User: The target is the anti-sigma factor antagonist from a Spirochaetota bacterium.

Target sequence: MFIETTKLDSILVITPHEDIIRENSEDLERAIFTNINKSTTDVILDCKHVQYINSFSLGTLVKIHQKLEENSRKLHFLNVAPSIKTLFKITRVLDYFSLIDSIDNVKNKK

Starting nanobody, numbered sequentially along its chain: EVQLVESGGGVVQPGGSLRLSCVASRITVGSTFMAWYRQTPGNQRDWLATITPLGMTYYADSVKGRFTVSRDNAKNTVYLQMNSLRPEDTALYYCRDSLNNYWGQGTLVTVSS

Folding the sequences together gives this model.
Amino acid sequence: MFIETTKLDSILVITPHEDIIRENSEDLERAIFTNINKSTTDVILDCKHVQYINSFSLGTLVKIHQKLEENSRKLHFLNVAPSIKTLFKITRVLDYFSLIDSIDNVKNKK
Amino acid sequence: EVQLVESGGGVVQPGGSLRLSCVASRITVGSTFMAWYRQTPGNQRDWLATITPLGMTYYADSVKGRFTVSRDNAKNTVYLQMNSLRPEDTALYYCRDSLNNYWGQGTLVTVSS
């Protein structure tokens, strides 16, 4: 899985370049946690290249969210496609996940 | 046809505990997002808790710390352990397959002295 990584002060931006499916979801998890350091407070998953997340992989995203929260970090979703928002709504993860419109929403909260 | 059958409801005093069960047929509870909801008369169904295929759980703020969702894949059953029950927890409790939009018929929980 090709994953683009950008570090903006305490914000880690992870940009996957393909859909998130069972076969690559653990690679995404590993990429996130490999790139976190002591100063990282927020992780942004930029979904601009993601059109599809399967239901199994959604479970992996819940796992990532919980692991981040256990260490006082937050996961945010950026550029989420409408079909993915529908999946988030029907599973009620929409009420659980942080969806943002821009990286500035995270920067301004600090 | 898919069936979700809730059981374990009843009458309990405030501060008490109950465990609800949801037995599924024709779906595999470990392959979908299984959820618990509740409904009081005149209101929409309120989401309470979800368990994912990986076994991750997440909760509405109103029940976090008091309710625990769990699953037994061998019995194809989902549970809701309810502790520290309050009168406002009185409701009809449903299980749901969230991905395929299947609902059970509900089991009634009454919390009163």

Model: All structures and binding outcomes here come from computation rather than measurement.

User: What is the expected outcome of the first trial, binder swaps S31Y and L54Y?

Model: Probably diminished binding. In CDR2, L54 lies against target F56, G59 and T60, whereas Y54 keeps only F56. In CDR1, Y31 merely grazes target S55, which may not repay that loss. The start remains the working design.

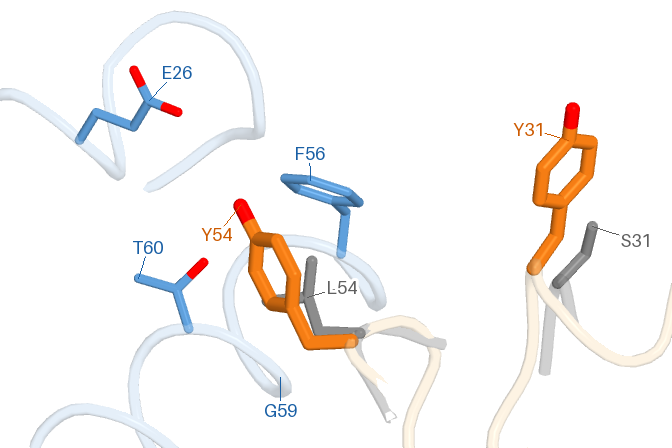
L54Y and S31Y near target F56, G59 and T60, with old side chains gray, new ones orange and target residues blue. Only one of the repeated predictions is pictured each time, with dashes for its possible hydrogen bonds; the text goes by what most predictions agree on, which may be fewer bonds.

User: Briefly, what should F33Y, L54R and R96Y do?

Model: They are expected to diminish binding greatly, and the variant has no reliable placement. Binder F33 rests on target L58 and T91, so an added hydroxyl may be unwelcome there, but the changes at 54 and in CDR3 could matter too.

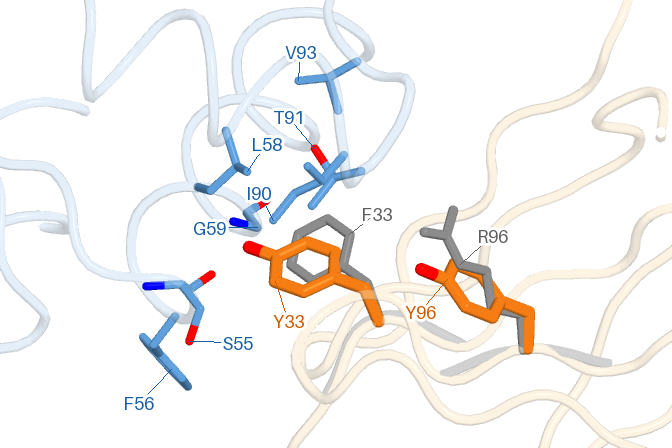
F33Y and R96Y, overlaid on the earlier pose, near target L58, I90 and T91.

User: Is S31Y with T57S likely to gain or lose affinity?

Model: Likely to gain. Y31 makes no steady contact, and S57 keeps threonine's hydrogen bond to target Q66, which uses the binder's backbone. Binder T52 newly meets target V62, but the contacts otherwise explain little. This becomes the working design.

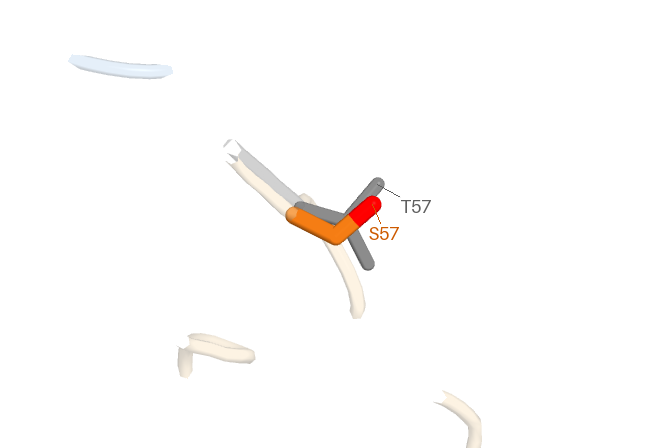
T57S, with no target residue close enough to draw.

User: Would ordering F33P, R96K and S98D give me a better binder?

Model: No, a much worse one is predicted, with no dependable pose. Proline removes the ring lying on target S55, L58 and T91, while D98 brings a charge to a position that brushes the nonpolar target I90. Either could hurt.

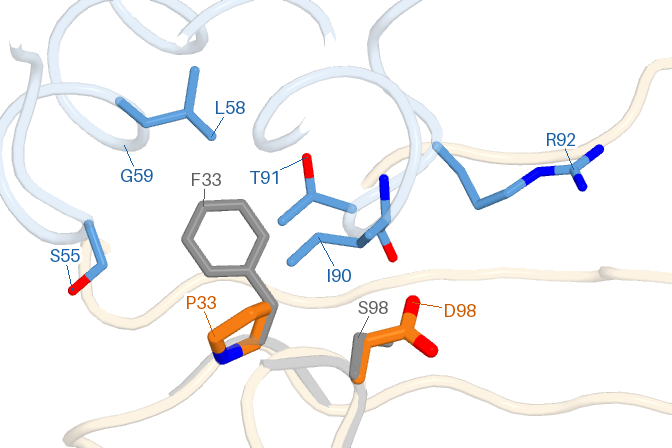
F33P and S98D, overlaid on the earlier pose, near target L58, I90 and T91.

User: What outcome is expected from S57Y and L99Q?

Model: Probably much weaker binding, and the docking becomes uncertain. Glutamine makes position 99, a CDR3 contact with target S55, polar. Tyrosine adds bulk where the binder's backbone bonds to target Q66. Their effects cannot be separated.

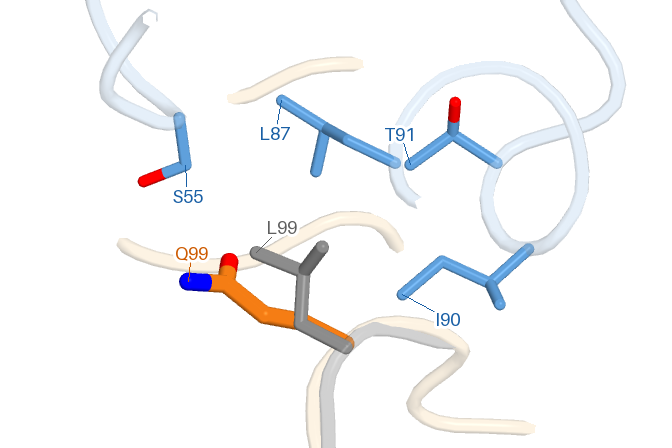
L99Q, overlaid on the earlier pose, near target S55, L87, I90 and T91.

User: In short, what is the effect of L54Y with L99F?

Model: It is expected to enhance binding. Where L99 touches only target S55, F99 also reaches N54, L58, L87 and T91, a partly hydrophobic patch that plausibly suits its ring. Y54 adds target G59 and K63 and hydrogen-bonds to T60, so its poorer fit in the first trial seems to depend on context.

Binder Y31 now engages target R22, S55 and F56, although the bond to Q66 and some packing on V62 disappear. Both swaps join the working design.

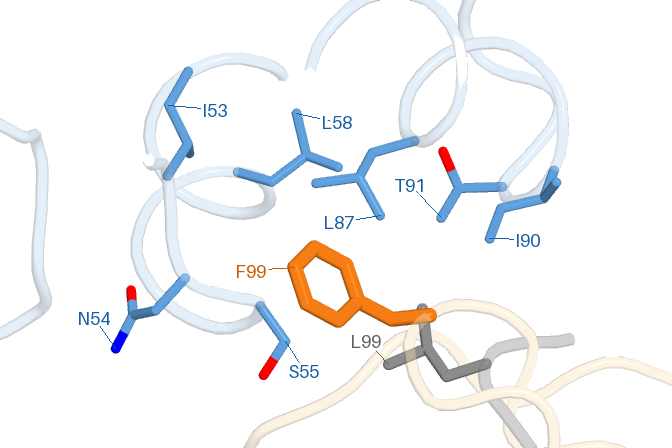
L99F near target N54, S55, L58, L87 and T91.

User: Assess whether Y31L with M56F gains or loses affinity.

Model: It is likely to gain. L31 gives up target R22 but keeps the backbone hydrogen bonds with target S55 and F56, and still rests on that phenylalanine. Binder F56 covers target V62, K63 and Q66 just as methionine does, while Y54 loses its bond to target T60. A stiffer ring at 56 might help, but the contacts do not account for the gain. Both swaps carry forward.

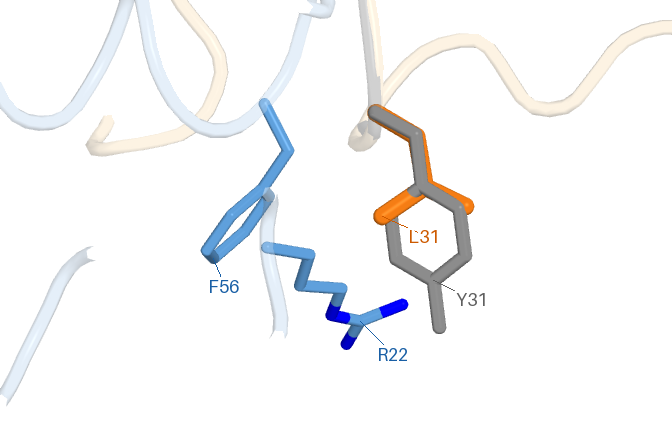
Y31L near target R22 and F56.

User: Would F33I with Y54A be a better binder to order?

Model: No, it is predicted to be far worse, without a trustworthy pose. Two rings go at once: F33 from target L58, G59, V62 and T91, and Y54 from target F56, G59, T60 and K63. The smaller replacements may leave too much of this helical surface uncovered.

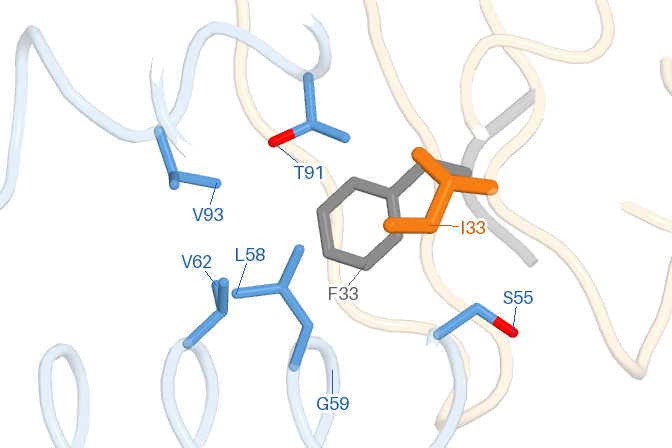
F33I near target L58, G59, V62 and T91.

User: What is the expected outcome of S98F and F99L?

Model: Probably sharply diminished binding, with no settled placement. F99's broad contact is given up, and a ring replaces a serine that only skims target I90 and T91. Leucine serves at 99 in earlier working designs, so crowding at 98 is a reasonable suspicion.

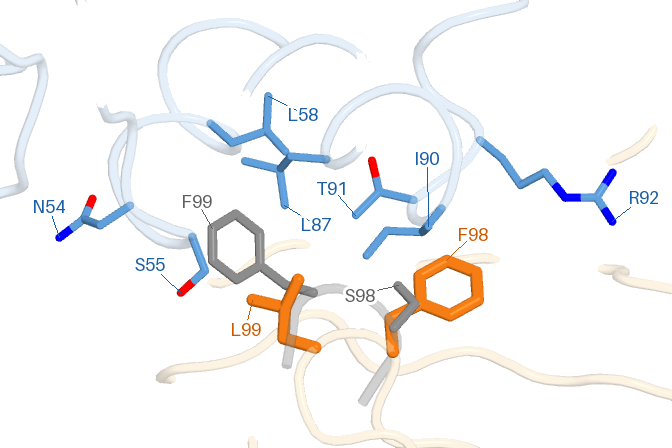
F99L and S98F near target L58, L87, I90 and T91.

User: A short answer on Y59V with F99Y?

Model: Expected to diminish binding greatly, leaving the pose unresolved. Binder Y59 hardly meets target Y96, though it may support its own loop. Y99 adds a hydroxyl to a ring lying against target L58 and L87, where it may lack a bonding partner.

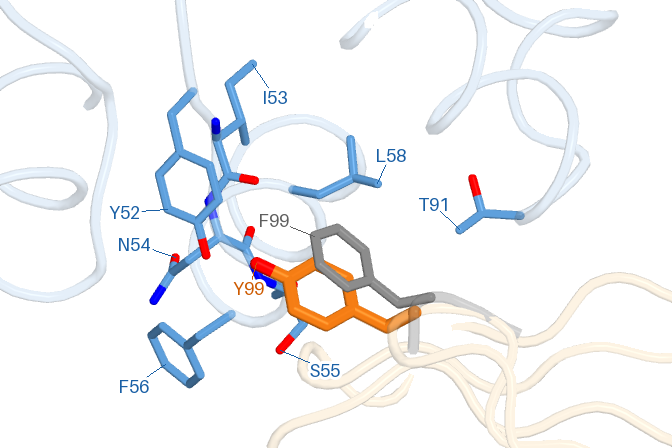
F99Y, overlaid on the earlier pose, near target N54, S55, L58 and T91.

User: Does affinity rise or fall with L31S and Y54L?

Model: It is likely to fall a long way. These swaps restore two starting residues. L54 touches the same target residues as tyrosine, but S31 keeps only the backbone bond to target S55, losing both packing and a hydrogen bond with target F56. Binder P53 also leaves target F56 and G59, and F99 leaves T91, though T52 gains V62. Poorer coverage of target F56 may be the main cost.

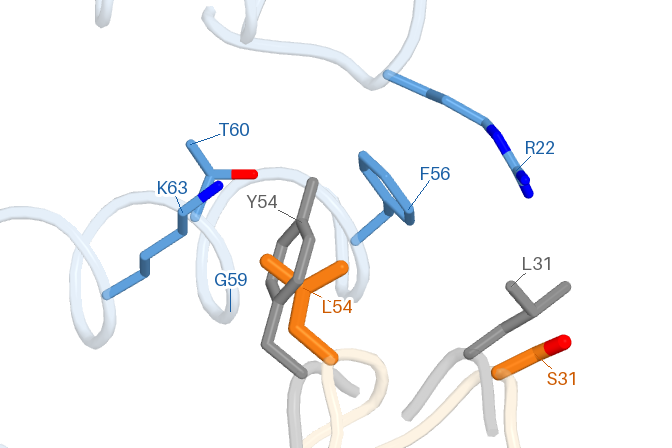
Y54L and L31S near target F56, G59, T60 and K63.

User: Would ordering Y58F with F99W improve on what I have?

Model: No, the prediction is a much worse binder. W99 adds target I53 and F58 adds target V93, but removing Y58's hydroxyl ends its hydrogen bond to the backbone of target T91. That loss, or an awkward fit for tryptophan, may outweigh the extra contacts.

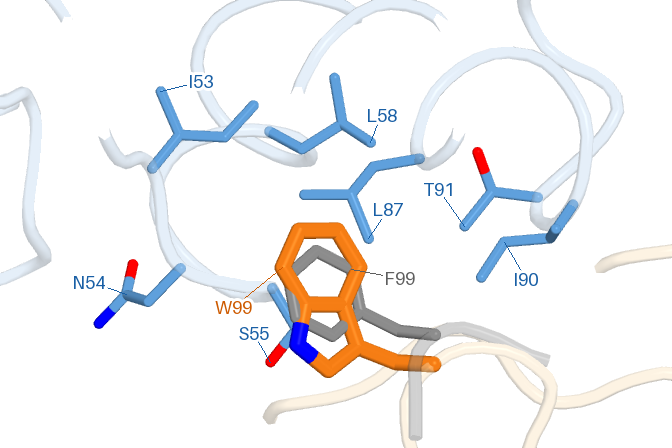
F99W near target I53, N54, S55, L58, L87 and T91.

User: What binding outcome do you expect for F33H and F99Y?

Model: Probably greatly diminished binding, with no convincing pose. Both phenylalanines contact target L58 and T91, and both replacements are more polar. This suggests that aromatic character alone is not enough there.

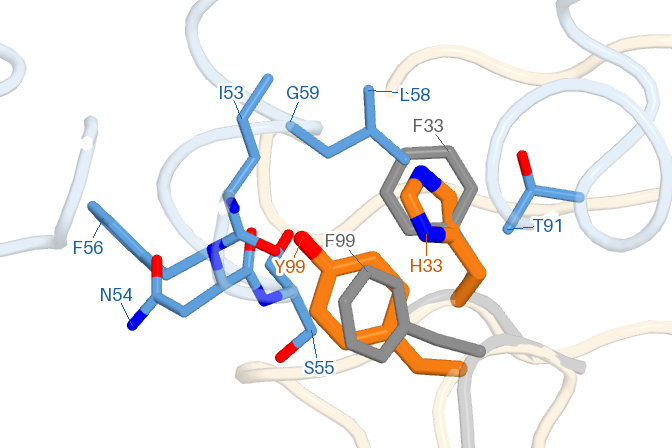
F99Y and F33H, overlaid on the earlier pose, near target S55, L58 and T91.

User: Briefly, what about T50V, Y54G and F56Y?

Model: They are expected to weaken binding severely, and no reliable complex emerges. Glycine removes the side chain spanning target F56 to K63 and may loosen CDR2. Y56 adds a hydroxyl near target V62, K63 and Q66, and V50 alters a marginal contact with target T91. No single swap can be blamed.

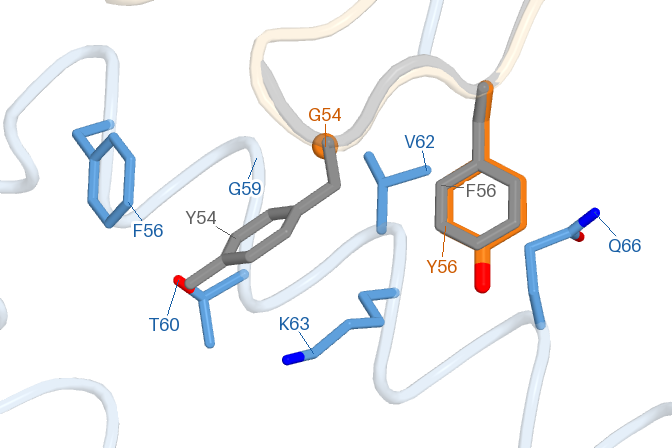
F56Y and Y54G, overlaid on the earlier pose, near target F56, V62, K63 and Q66.

User: Assess L31I, Y54P and Y58P for a gain or loss of affinity.

Model: Likely a loss. I31 still rests on target F56 but no longer bonds to its backbone. P54 touches only target V62 and K63, and P58 keeps target Y96 while losing R92 and the T91 bond. Binder P53 and F56 also shed contacts, so the prolines may be reshaping CDR2.

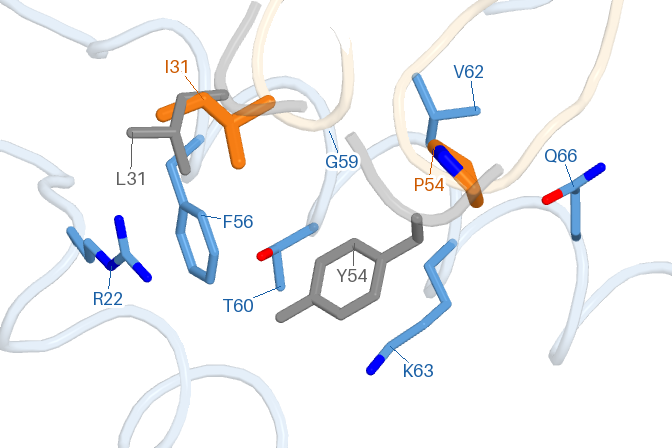
Y54P and L31I near target F56, V62 and K63.

User: Would ordering Y54Q, S98L and F99V give me a better binder?

Model: Yes, a better one is predicted. Q54 stays against target F56 and G59, and its amide suits the polar groups there, bonding to T60 and the backbone of target F56. L98 turns a glancing contact into packing on target T91, while V99 keeps only S55.

Binder S57 regains its bond to target Q66 and T52 meets G59 and V62, though L31, F33 and P53 each lose a contact. The new bonds and L98 may compensate for the smaller residue at 99. All three swaps enter the working design.

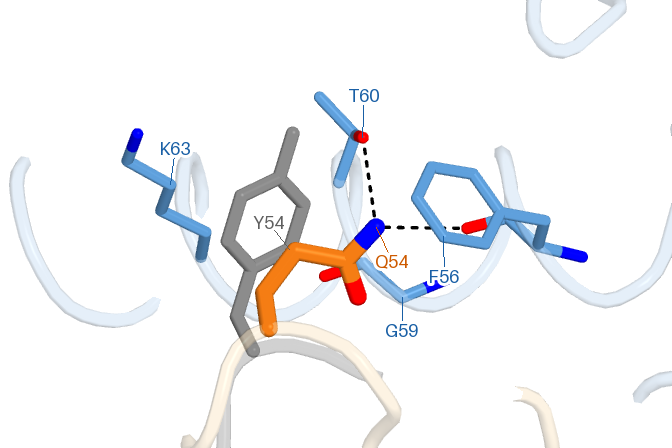
Y54Q near target F56, G59, T60 and K63.

User: What is the expected outcome of F33K with F56W?

Model: Probably far weaker binding, with the placement in doubt. Lysine puts a charge where F33 covers target L58, G59 and T91, which is likely costly. Tryptophan may also be too bulky beside target K63 and Q66.

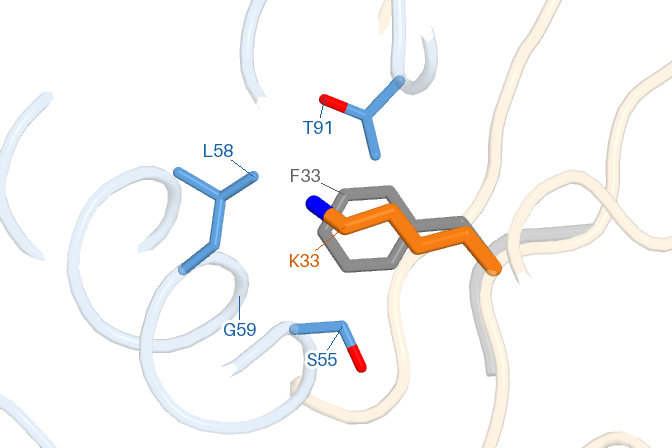
F33K, overlaid on the earlier pose, near target L58, G59 and T91.

User: In short, what do F33S and F56Y do?

Model: They are expected to diminish binding greatly, again without a credible pose. Serine is probably too small and polar to cover target L58 and G59. The hydroxyl added near target K63 and Q66 cannot be judged separately.

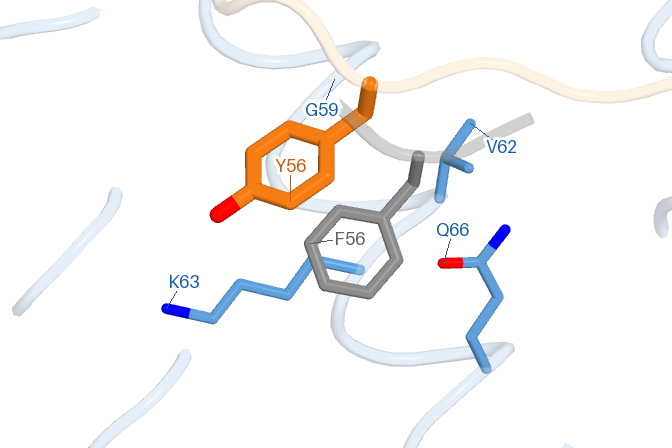
F56Y near target V62, K63 and Q66.

User: Which design comes out best, and what does this target want?

Model: The best is the working design from trial 16, predicted to bind far better than the start and with a confidently modelled interface. It carries S31L, L54Q, M56F, T57S, S98L and L99V.

Final sequence: EVQLVESGGGVVQPGGSLRLSCVASRITVGLTFMAWYRQTPGNQRDWLATITPQGFSYYADSVKGRFTVSRDNAKNTVYLQMNSLRPEDTALYYCRDLVNNYWGQGTLVTVSS

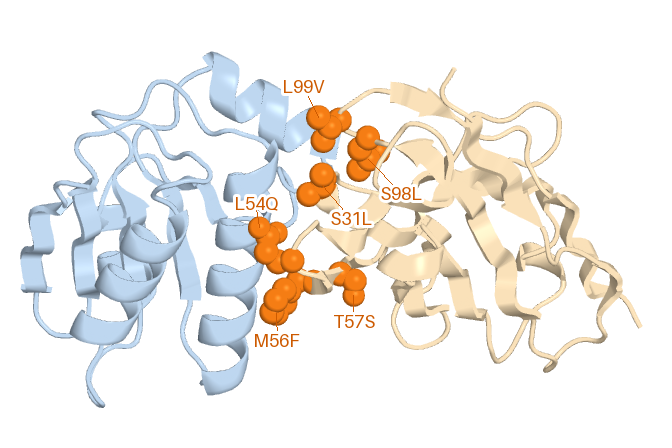
The final complex, with the target pale blue, the binder pale orange and side chains that differ from the start as orange spheres.

The predictions favor keeping binder F33 over target L58, G59 and T91, and Y58 bonded to the backbone of T91 while lying against V62, R92, V93 and Y96. Framework W47 also rests on target R92. Every variant replacing F33 loses a reliable pose, though each carries other swaps too.

Along the target helix from F56 to Q66, they favor a side chain at binder 54 that can both pack and hydrogen-bond, ending with glutamine, supported by T52 and P53. They also favor leucine at 31, phenylalanine at 56, and serine at 57, whose backbone bonds to target Q66. In CDR3 they favor nonpolar residues, either F99 beside a small S98 or L98 with V99.

Since swaps always come in groups, the warnings are inferences. The predictions argue against polar or charged residues at 33, glutamine, tyrosine or tryptophan at 99, removing Y58's hydroxyl, enlarging binder F56, and placing alanine, glycine, proline or arginine at 54.